# Substitutions in a nanobody against a Salmonella enterica fimbrial subunit

An aspartate stood out in this site on the Salmonella enterica fimbrial subunit, placing a negative charge just before a strand bordered by hydrophobic side chains. The binder was a 118-residue nanobody. Nothing here was measured: all structures and binding outcomes were computed predictions.

Target sequence: MTLQDEFASLFTAAGQTAGDKDFTIELENCDANVYSSVQARFEGTLDGTDATILKNEDDAENIGVQILDKSSTPMTFNDLQAWSAAVALTEGVTELSMPFTARYISTAVPVKSGTVDATATFYLQYN

Starting nanobody: EVQLVESGGGLVQAGGSLRLSCAASGSTFSDYSTRWYRQAPGKQRELVASINSKGKLTYVDSVKGRFTISRDNAENTLYLQMNSLKPEDTAVYYCWDSDGSIVTLLYWGQGTQVTVSS

A model of the two together, with the target as the first chain:
Amino acid sequence: MTLQDEFASLFTAAGQTAGDKDFTIELENCDANVYSSVQARFEGTLDGTDATILKNEDDAENIGVQILDKSSTPMTFNDLQAWSAAVALTEGVTELSMPFTARYISTAVPVKSGTVDATATFYLQYN
Amino acid sequence: EVQLVESGGGLVQAGGSLRLSCAASGSTFSDYSTRWYRQAPGKQRELVASINSKGKLTYVDSVKGRFTISRDNAENTLYLQMNSLKPEDTAVYYCWDSDGSIVTLLYWGQGTQVTVSS
């Protein structure tokens, strides 16, 4: 995804966020008779020491990516205990959409325009 | 949803070659980054090779000079040419294609098994 010069210039300090975009993890063949909720945790390459910031793998600079759960809580990556807010499984439902949000976060200034491309692996826990 | 199917794995003697293929539908490799990952038994998945959105190639150090990532945009196919194979290259290999999102989620399918005998 391309971060334009005008948008990059809006970041004036480290730790500023922008560009929130919703996405979902789609689950099929859920067994709501056995489980009542689902949570996710994420792993990925960090930008630095802040475990909530994924490294940009493309040429925009001083910008990273965060993932928020449905409660707008930034996910902590690479932490076996850092589960997202639970999404309920309603009895009789075989499919579930787990809502999340991705956003930019500045790690320094000036932010350099370019392409932003971060990656993450997720893991599910059925409760 | 983009569906990716890996193929071309198999059993090969050390020093041999294989070419892996990844067929994609619903995406164009010319606009987005594409990648190969591998996972050896008992190890974490690692990035092996990538083509970024600007066409820049990146390789993990252990495969530089031996592996070549390429793509055929007309056939929507990603390739990994693996030469001078070593037993440590034994792994399940997975392809992946970015969907242009801010974060690309890595969904793991079956992959293609590569086994290099000594």

Numbering is sequential along each chain and follows no antibody scheme. The aspartate, target D117, initially formed a hydrogen bond with binder S33 and a salt bridge with binder R35, both in CDR1. CDR2 met target D58 and D59, while CDR3 paired backbone to backbone with target A118 and A120. Each design was made from the best sequence so far, called the parent sequence.

## Design 1: S101->Y/L106->F

This CDR3 pair was predicted to reduce affinity. Binder S101 had only grazed target M1 and V116, while L106 lay against target T119 and A120 and bonded to the A120 backbone. The variant had no reliable pose, so neither aromatic could be singled out. The parent sequence stayed.

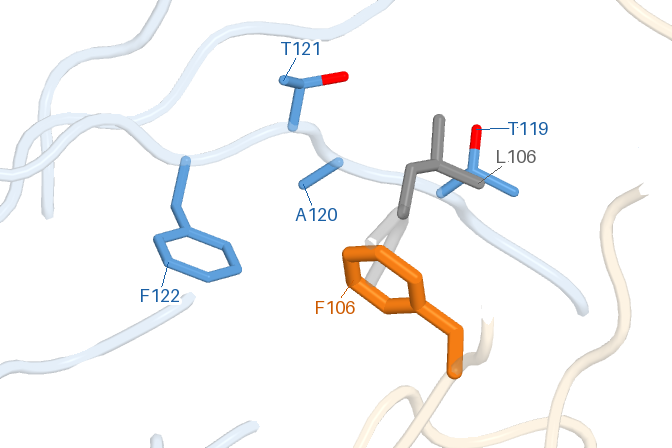
Binder L106->F overlaid on the earlier pose, with the old side chain gray, the new one orange, and target T119, A120, T121 and F122 blue. Throughout, dashed lines are the polar contacts of just the one model drawn; the description keeps to bonds found in a majority of the models.

## Design 2: N52->L

With N52->L in CDR2, the modelled complex was more stable. Asparagine had both touched and hydrogen-bonded to target D58, and leucine kept only the packing. Elsewhere, binder S98 and T104 gained hydrogen bonds to target D117, while V103 lost contact with target F23 and T119. The benefit may have come from the interface settling differently around D117. L52 was carried forward.

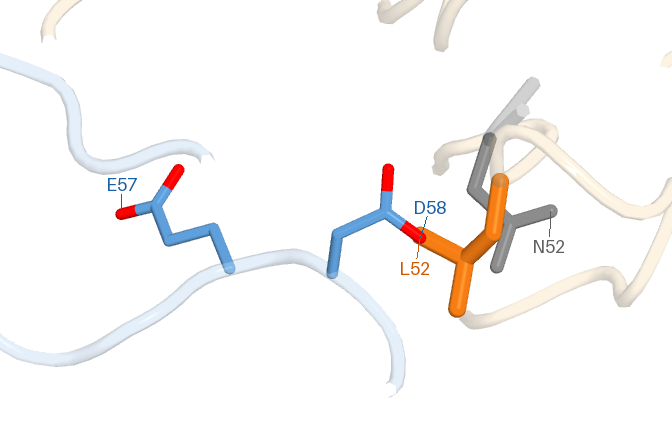
Binder N52->L beside target E57 and D58.

## Design 3: S33->K/S101->L

Following these substitutions, the nanobody was predicted to bind far more weakly. Both serines had lightly touched target D117 and its surroundings, and their replacements yielded no dependable pose. Lysine in CDR1 might have been too long despite its complementary charge, but its effect could not be separated from that of the CDR3 leucine. Neither was kept.

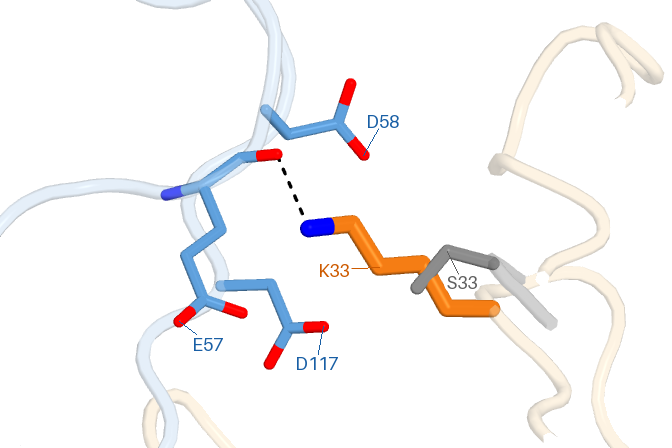
Binder S33->K with target E57, D58 and D117.

## Design 4: I102->S

Introduced into the parent sequence, I102->S loosened predicted binding. The CDR3 isoleucine had nestled among target M1, V65, A102 and Y104. Serine retained the backbone hydrogen bond with target A118 but lost that packing, suggesting that strand pairing needed support from a side chain filling the hydrophobic pocket. Isoleucine stayed.

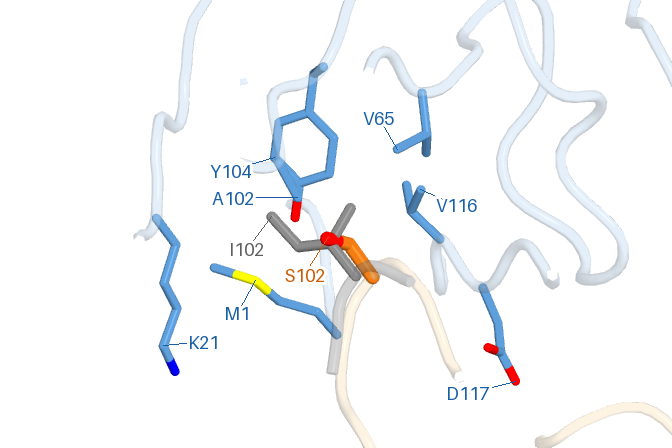
Binder I102->S among target M1, K21, V65, A102, Y104, V116 and D117.

## Design 5: L105->R

L105->R was predicted to be highly detrimental to binding. This CDR3 leucine had rested against target F23, I25 and F122. The arginine variant could not be placed with confidence, plausibly because burying a charge among nonpolar side chains strips away its water without supplying a partner. It was dropped.

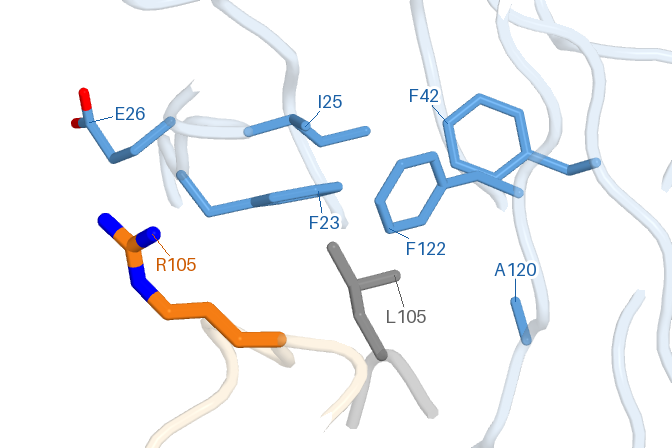
Binder L105->R overlaid on the earlier pose, with target F23, I25, E26, F42, A120 and F122.

## Design 6: L106->W

L106->W in CDR3 was an affinity-enhancing change in the predictions. Tryptophan gave up leucine's packing against target T119, kept the backbone pairing with A120 and added a backbone hydrogen bond to T121.

Binder R35 gained contact with target E57 and a hydrogen bond to the D117 backbone, and binder W96 bonded to target T119, although binder I102 lost contact with target A102. The larger ring may therefore have helped indirectly, by changing how its neighbors sat. W106 joined the parent sequence.

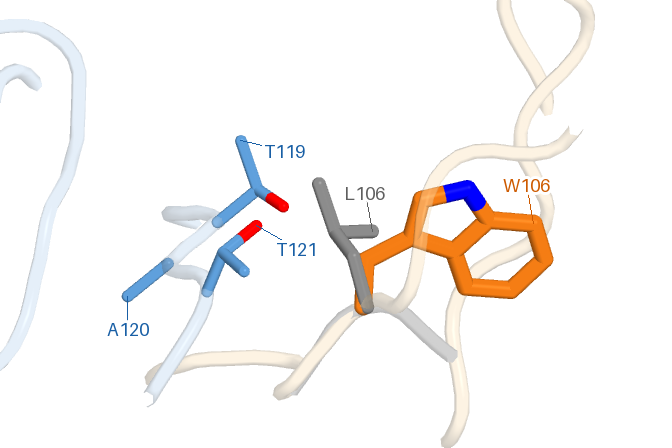
Binder L106->W alongside target T119, A120 and T121.

## Design 7: S101->G/W106->L

With this pair, the computed complex became less stable. Binder G101 brushed the same residues as serine had, while L106 packed against target T119 and A120 but lost the bond to T121.

The hydrogen bonds that binder R35 and W96 had gained in design 6 also disappeared. Binder V103 lost its packing with target A118, though I102 regained target A102. This partial reversal was consistent with tryptophan supporting the surrounding contacts, but glycine's flexibility may also have mattered. The parent sequence was retained.

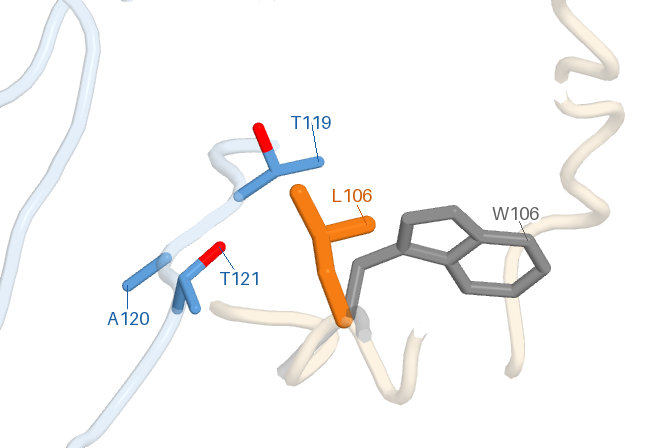
Binder W106->L alongside target T119, A120 and T121.

## Design 8: S98->K

After S98->K, predicted binding was much weaker. The CDR3 serine had hydrogen-bonded to target D117, and the variant gave no trustworthy pose. A spot suited to a short hydroxyl group probably could not accommodate lysine, even next to an acid. Serine stayed.

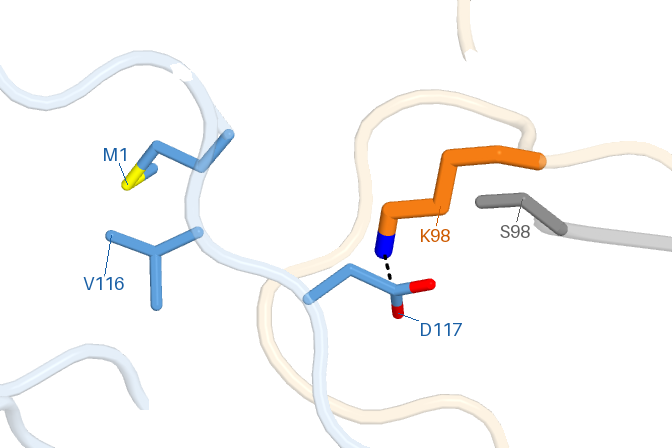
Binder S98->K near target M1, V116 and D117.

## Design 9: L52->K

Placed in the parent sequence, L52->K loosened modelled binding. Lysine kept this CDR2 position's packing against target D58 and added a salt bridge to it, but binder R35 lost its bond to the target D117 backbone. The new ion pair may not have repaid the cost of desolvating and ordering a flexible side chain. Leucine was retained.

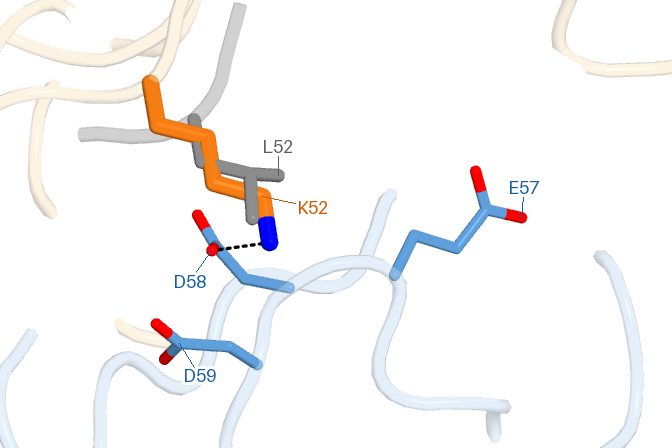
Binder L52->K with target E57, D58 and D59.

## Design 10: S53->D/L105->A

This pair was expected to harm binding severely. Binder S53 in CDR2 had hydrogen-bonded to target D58 and T115, and L105 had contacted target F23, I25, F42 and F122. No reliable pose emerged. Repulsion from D58 and an underfilled hydrophobic pocket were both plausible causes, and neither substitution was kept.

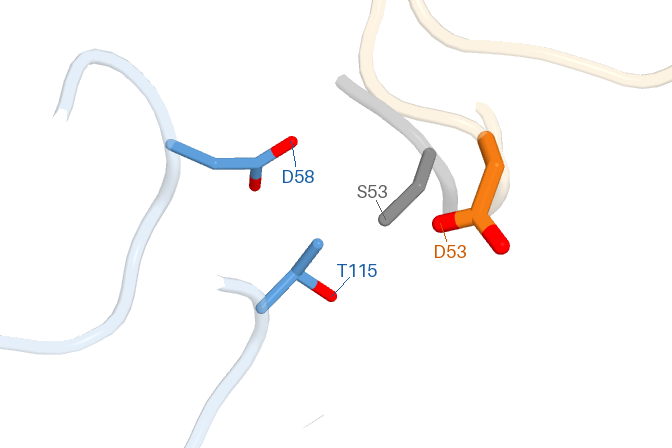
Binder S53->D overlaid on the earlier pose, beside target D58 and T115.

## Design 11: S33->Y/R35->Y

The double tyrosine variant greatly reduced predicted affinity. Binder S33 had hydrogen-bonded to target D117, while R35 formed salt bridges with target E57 and D117. The variant's placement was uncertain, but bulky neutral rings would remove that charge pairing and could crowd CDR1. The parent sequence stood.

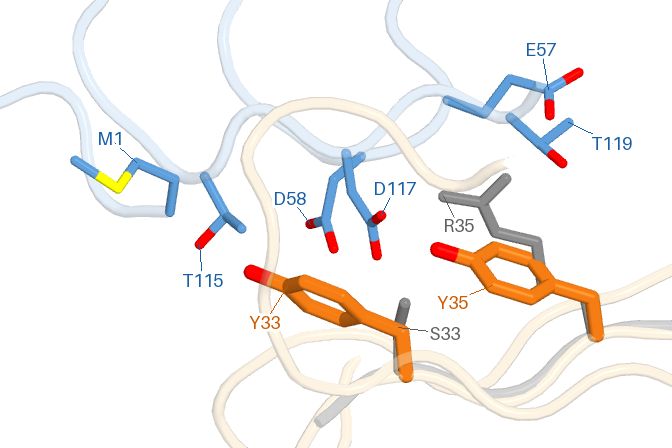
Binder S33->Y/R35->Y overlaid on the earlier pose, with target M1, E57, D58, T115, D117 and T119.

## Design 12: V103->Y/T104->N

With these CDR3 substitutions, the complex was predicted to be far less stable. Binder V103 had packed against target I67, A118 and T119, and T104 had paired with the backbone of target A118 and A120. No convincing pose remained. Valine and threonine are beta-branched and favor extended strands, so replacing both may have undermined the pairing, or tyrosine may not have fitted. Both substitutions were discarded.

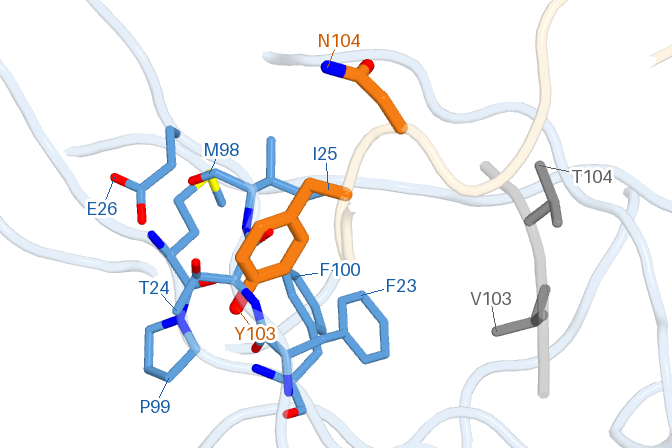
Binder V103->Y/T104->N overlaid on the earlier pose, with target F23, T24, I25, E26, M98, P99 and F100.

## Design 13: S33->R/L52->N

Following this pair, the nanobody bound far more weakly in the predictions. Binder R33 replaced serine's hydrogen bond to target D117 with packing and a salt bridge, but N52 made no lasting contact where leucine had met target D58.

Binder R35 also lost its packing with target E57 and its bond to the D117 backbone, and binder S53 lost its backbone bond to target D58. The added salt bridge apparently could not offset this wider disruption. The parent sequence was unchanged.

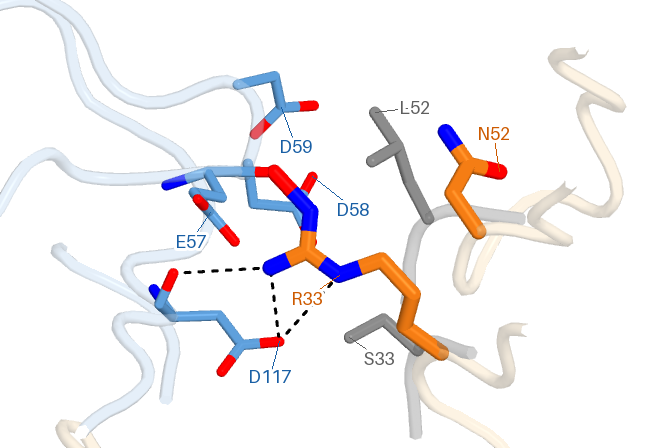
Binder S33->R/L52->N with target E57, D58, D59 and D117.

## Design 14: T104->M/L105->W

Built into the parent sequence, this pair sharply loosened predicted binding. Binder T104 had made backbone bonds along target A118 to A120, and L105 had occupied the patch around target F23 and F122. With no dependable pose, the cause stayed open: tryptophan may have overfilled the patch, or methionine may have supported the strand less well. Neither was carried forward.

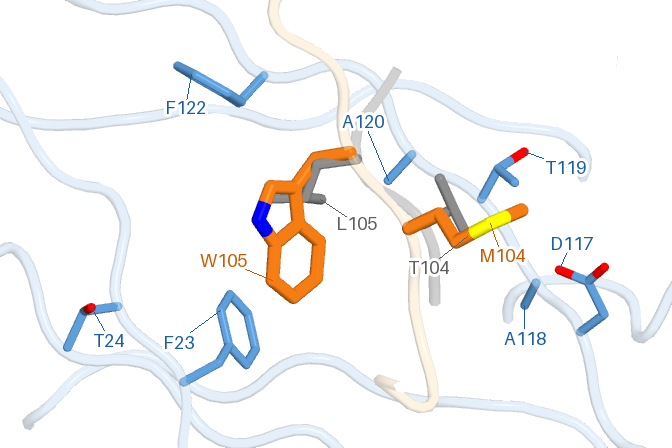
Binder T104->M/L105->W with target F23, T24, D117, A118, T119, A120 and F122.

## Design 15: R35->E/V103->I

This combination was predicted to be very damaging to binding. It reversed the charge of the CDR1 residue bridging target E57 and D117, and enlarged the CDR3 valine touching target I67, A118 and T119. The variant could not be reliably positioned. Repulsion between acids seemed the likelier cause, although neither substitution was tested alone. Both were dropped.

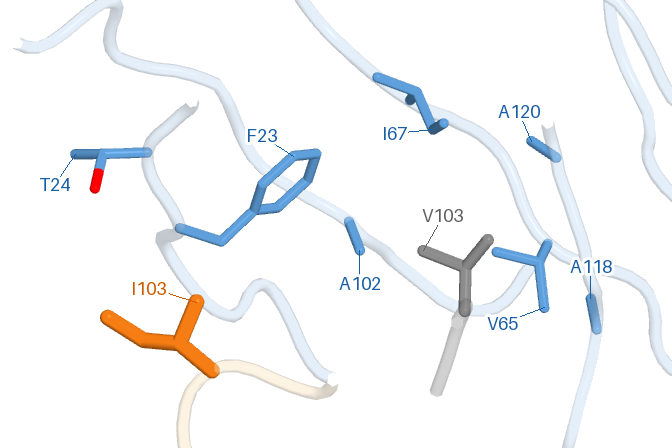
Binder V103->I overlaid on the earlier pose, with target F23, T24, V65, I67, A102, A118 and A120.

## Design 16: R35->Y/S98->E

This variant caused a large drop in computed affinity. Binder R35 and S98 had converged on target D117 from CDR1 and CDR3, and no credible pose was found without them. Removing a positive charge while adding a negative one probably left the binder poorly matched to this acidic surface. The parent sequence remained.

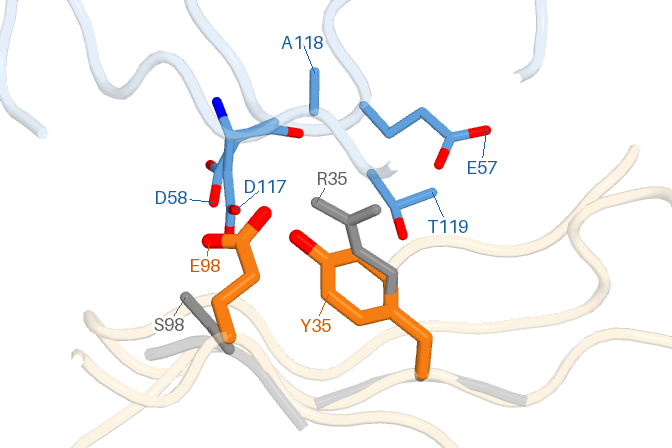
Binder R35->Y/S98->E overlaid on the earlier pose, with target E57, D58, D117, A118 and T119.

## Design 17: L105->I/Y107->V

With this CDR3 pair, the modelled complex was more stable. Binder I105 kept contact with target F23 and F122 but gave up I25 and F42. Binder V107 packed against target F122, whereas tyrosine had no persistent contact in the parent sequence. Binder W108 lost a hydrogen bond to target T121.

Beta-branched hydrophobic residues may have suited the paired strand well enough to outweigh those losses, though their separate contributions were unknown. Both entered the parent sequence.

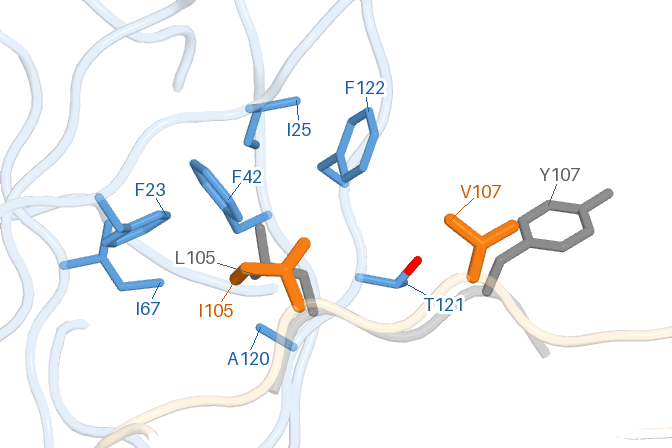
Binder L105->I/Y107->V with target F23, I25, F42, I67, A120, T121 and F122.

## Design 18: W96->Q/S101->N

After these CDR3 substitutions, the nanobody was predicted to bind more strongly. Binder Q96 preserved tryptophan's packing and hydrogen bond with target T119, while N101 remained peripheral, adding only a glancing contact with target K21.

Binder R35 exchanged its bond to the target D117 backbone for one to the E57 backbone. Binder V103 lost contact with target V65, and T104 lost a backbone bond to target T119. These contacts did not clearly explain the gain. Both substitutions were kept.

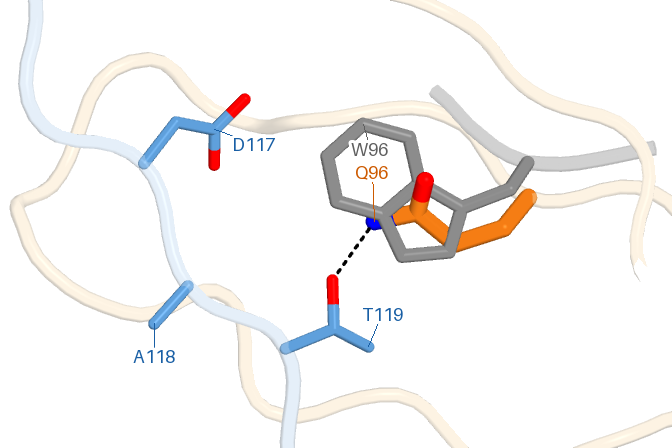
Binder W96->Q beside target D117, A118 and T119.

## The resulting nanobody

Design 18 was the best overall, combining N52->L/W96->Q/S101->N/L105->I/L106->W/Y107->V. It was predicted to bind far better than the starting nanobody, with a confidently modelled interface.

Final sequence: EVQLVESGGGLVQAGGSLRLSCAASGSTFSDYSTRWYRQAPGKQRELVASILSKGKLTYVDSVKGRFTISRDNAENTLYLQMNSLKPEDTAVYYCQDSDGNIVTIWVWGQGTQVTVSS

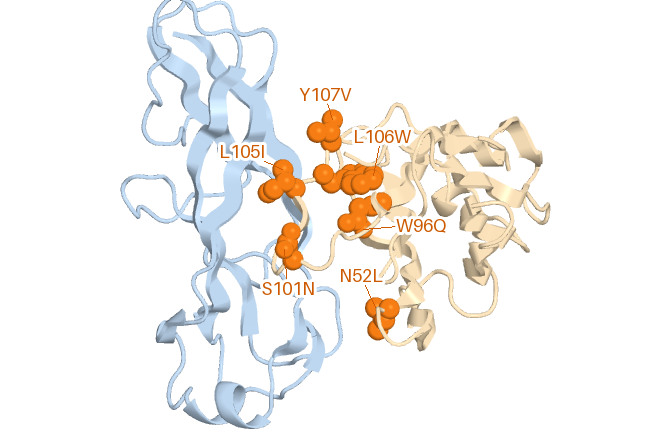
The whole final complex, with the target pale blue, the binder pale orange and side chains that differ from the start as orange spheres.

## What this target wanted from a binder

The predictions favored a CDR3 strand whose backbone, at binder positions 102, 104 and 106, paired with target A118 and A120. Medium-sized aliphatic side chains supplied the packing: I102 against target M1, V65 and Y104, V103 against target I67, I105 against target F23 and F122, and V107, when introduced, against F122. Tryptophan was preferred to leucine at binder position 106.

On the acidic surface, they favored binder R35 bridging target E57 and D117, with small hydrogen-bonding serines at binder positions 33 and 98. In CDR2, leucine at 52 and serine at 53 met target D58, while K54 paired with target D59. Binder Q96 and the framework residues Y37 and W108 added contacts around target T119.

The predictions argued against serine at binder position 102, arginine at 105, and lysine at 52 or 98. Every pair that replaced R35, enlarged S33 or greatly changed the size of residue 105 also fared much worse, although those effects were not isolated. Despite the site's acidity, no design that introduced lysine or arginine improved predicted binding, so the favored approach was to preserve the existing polar network and fit the hydrophobic strand closely.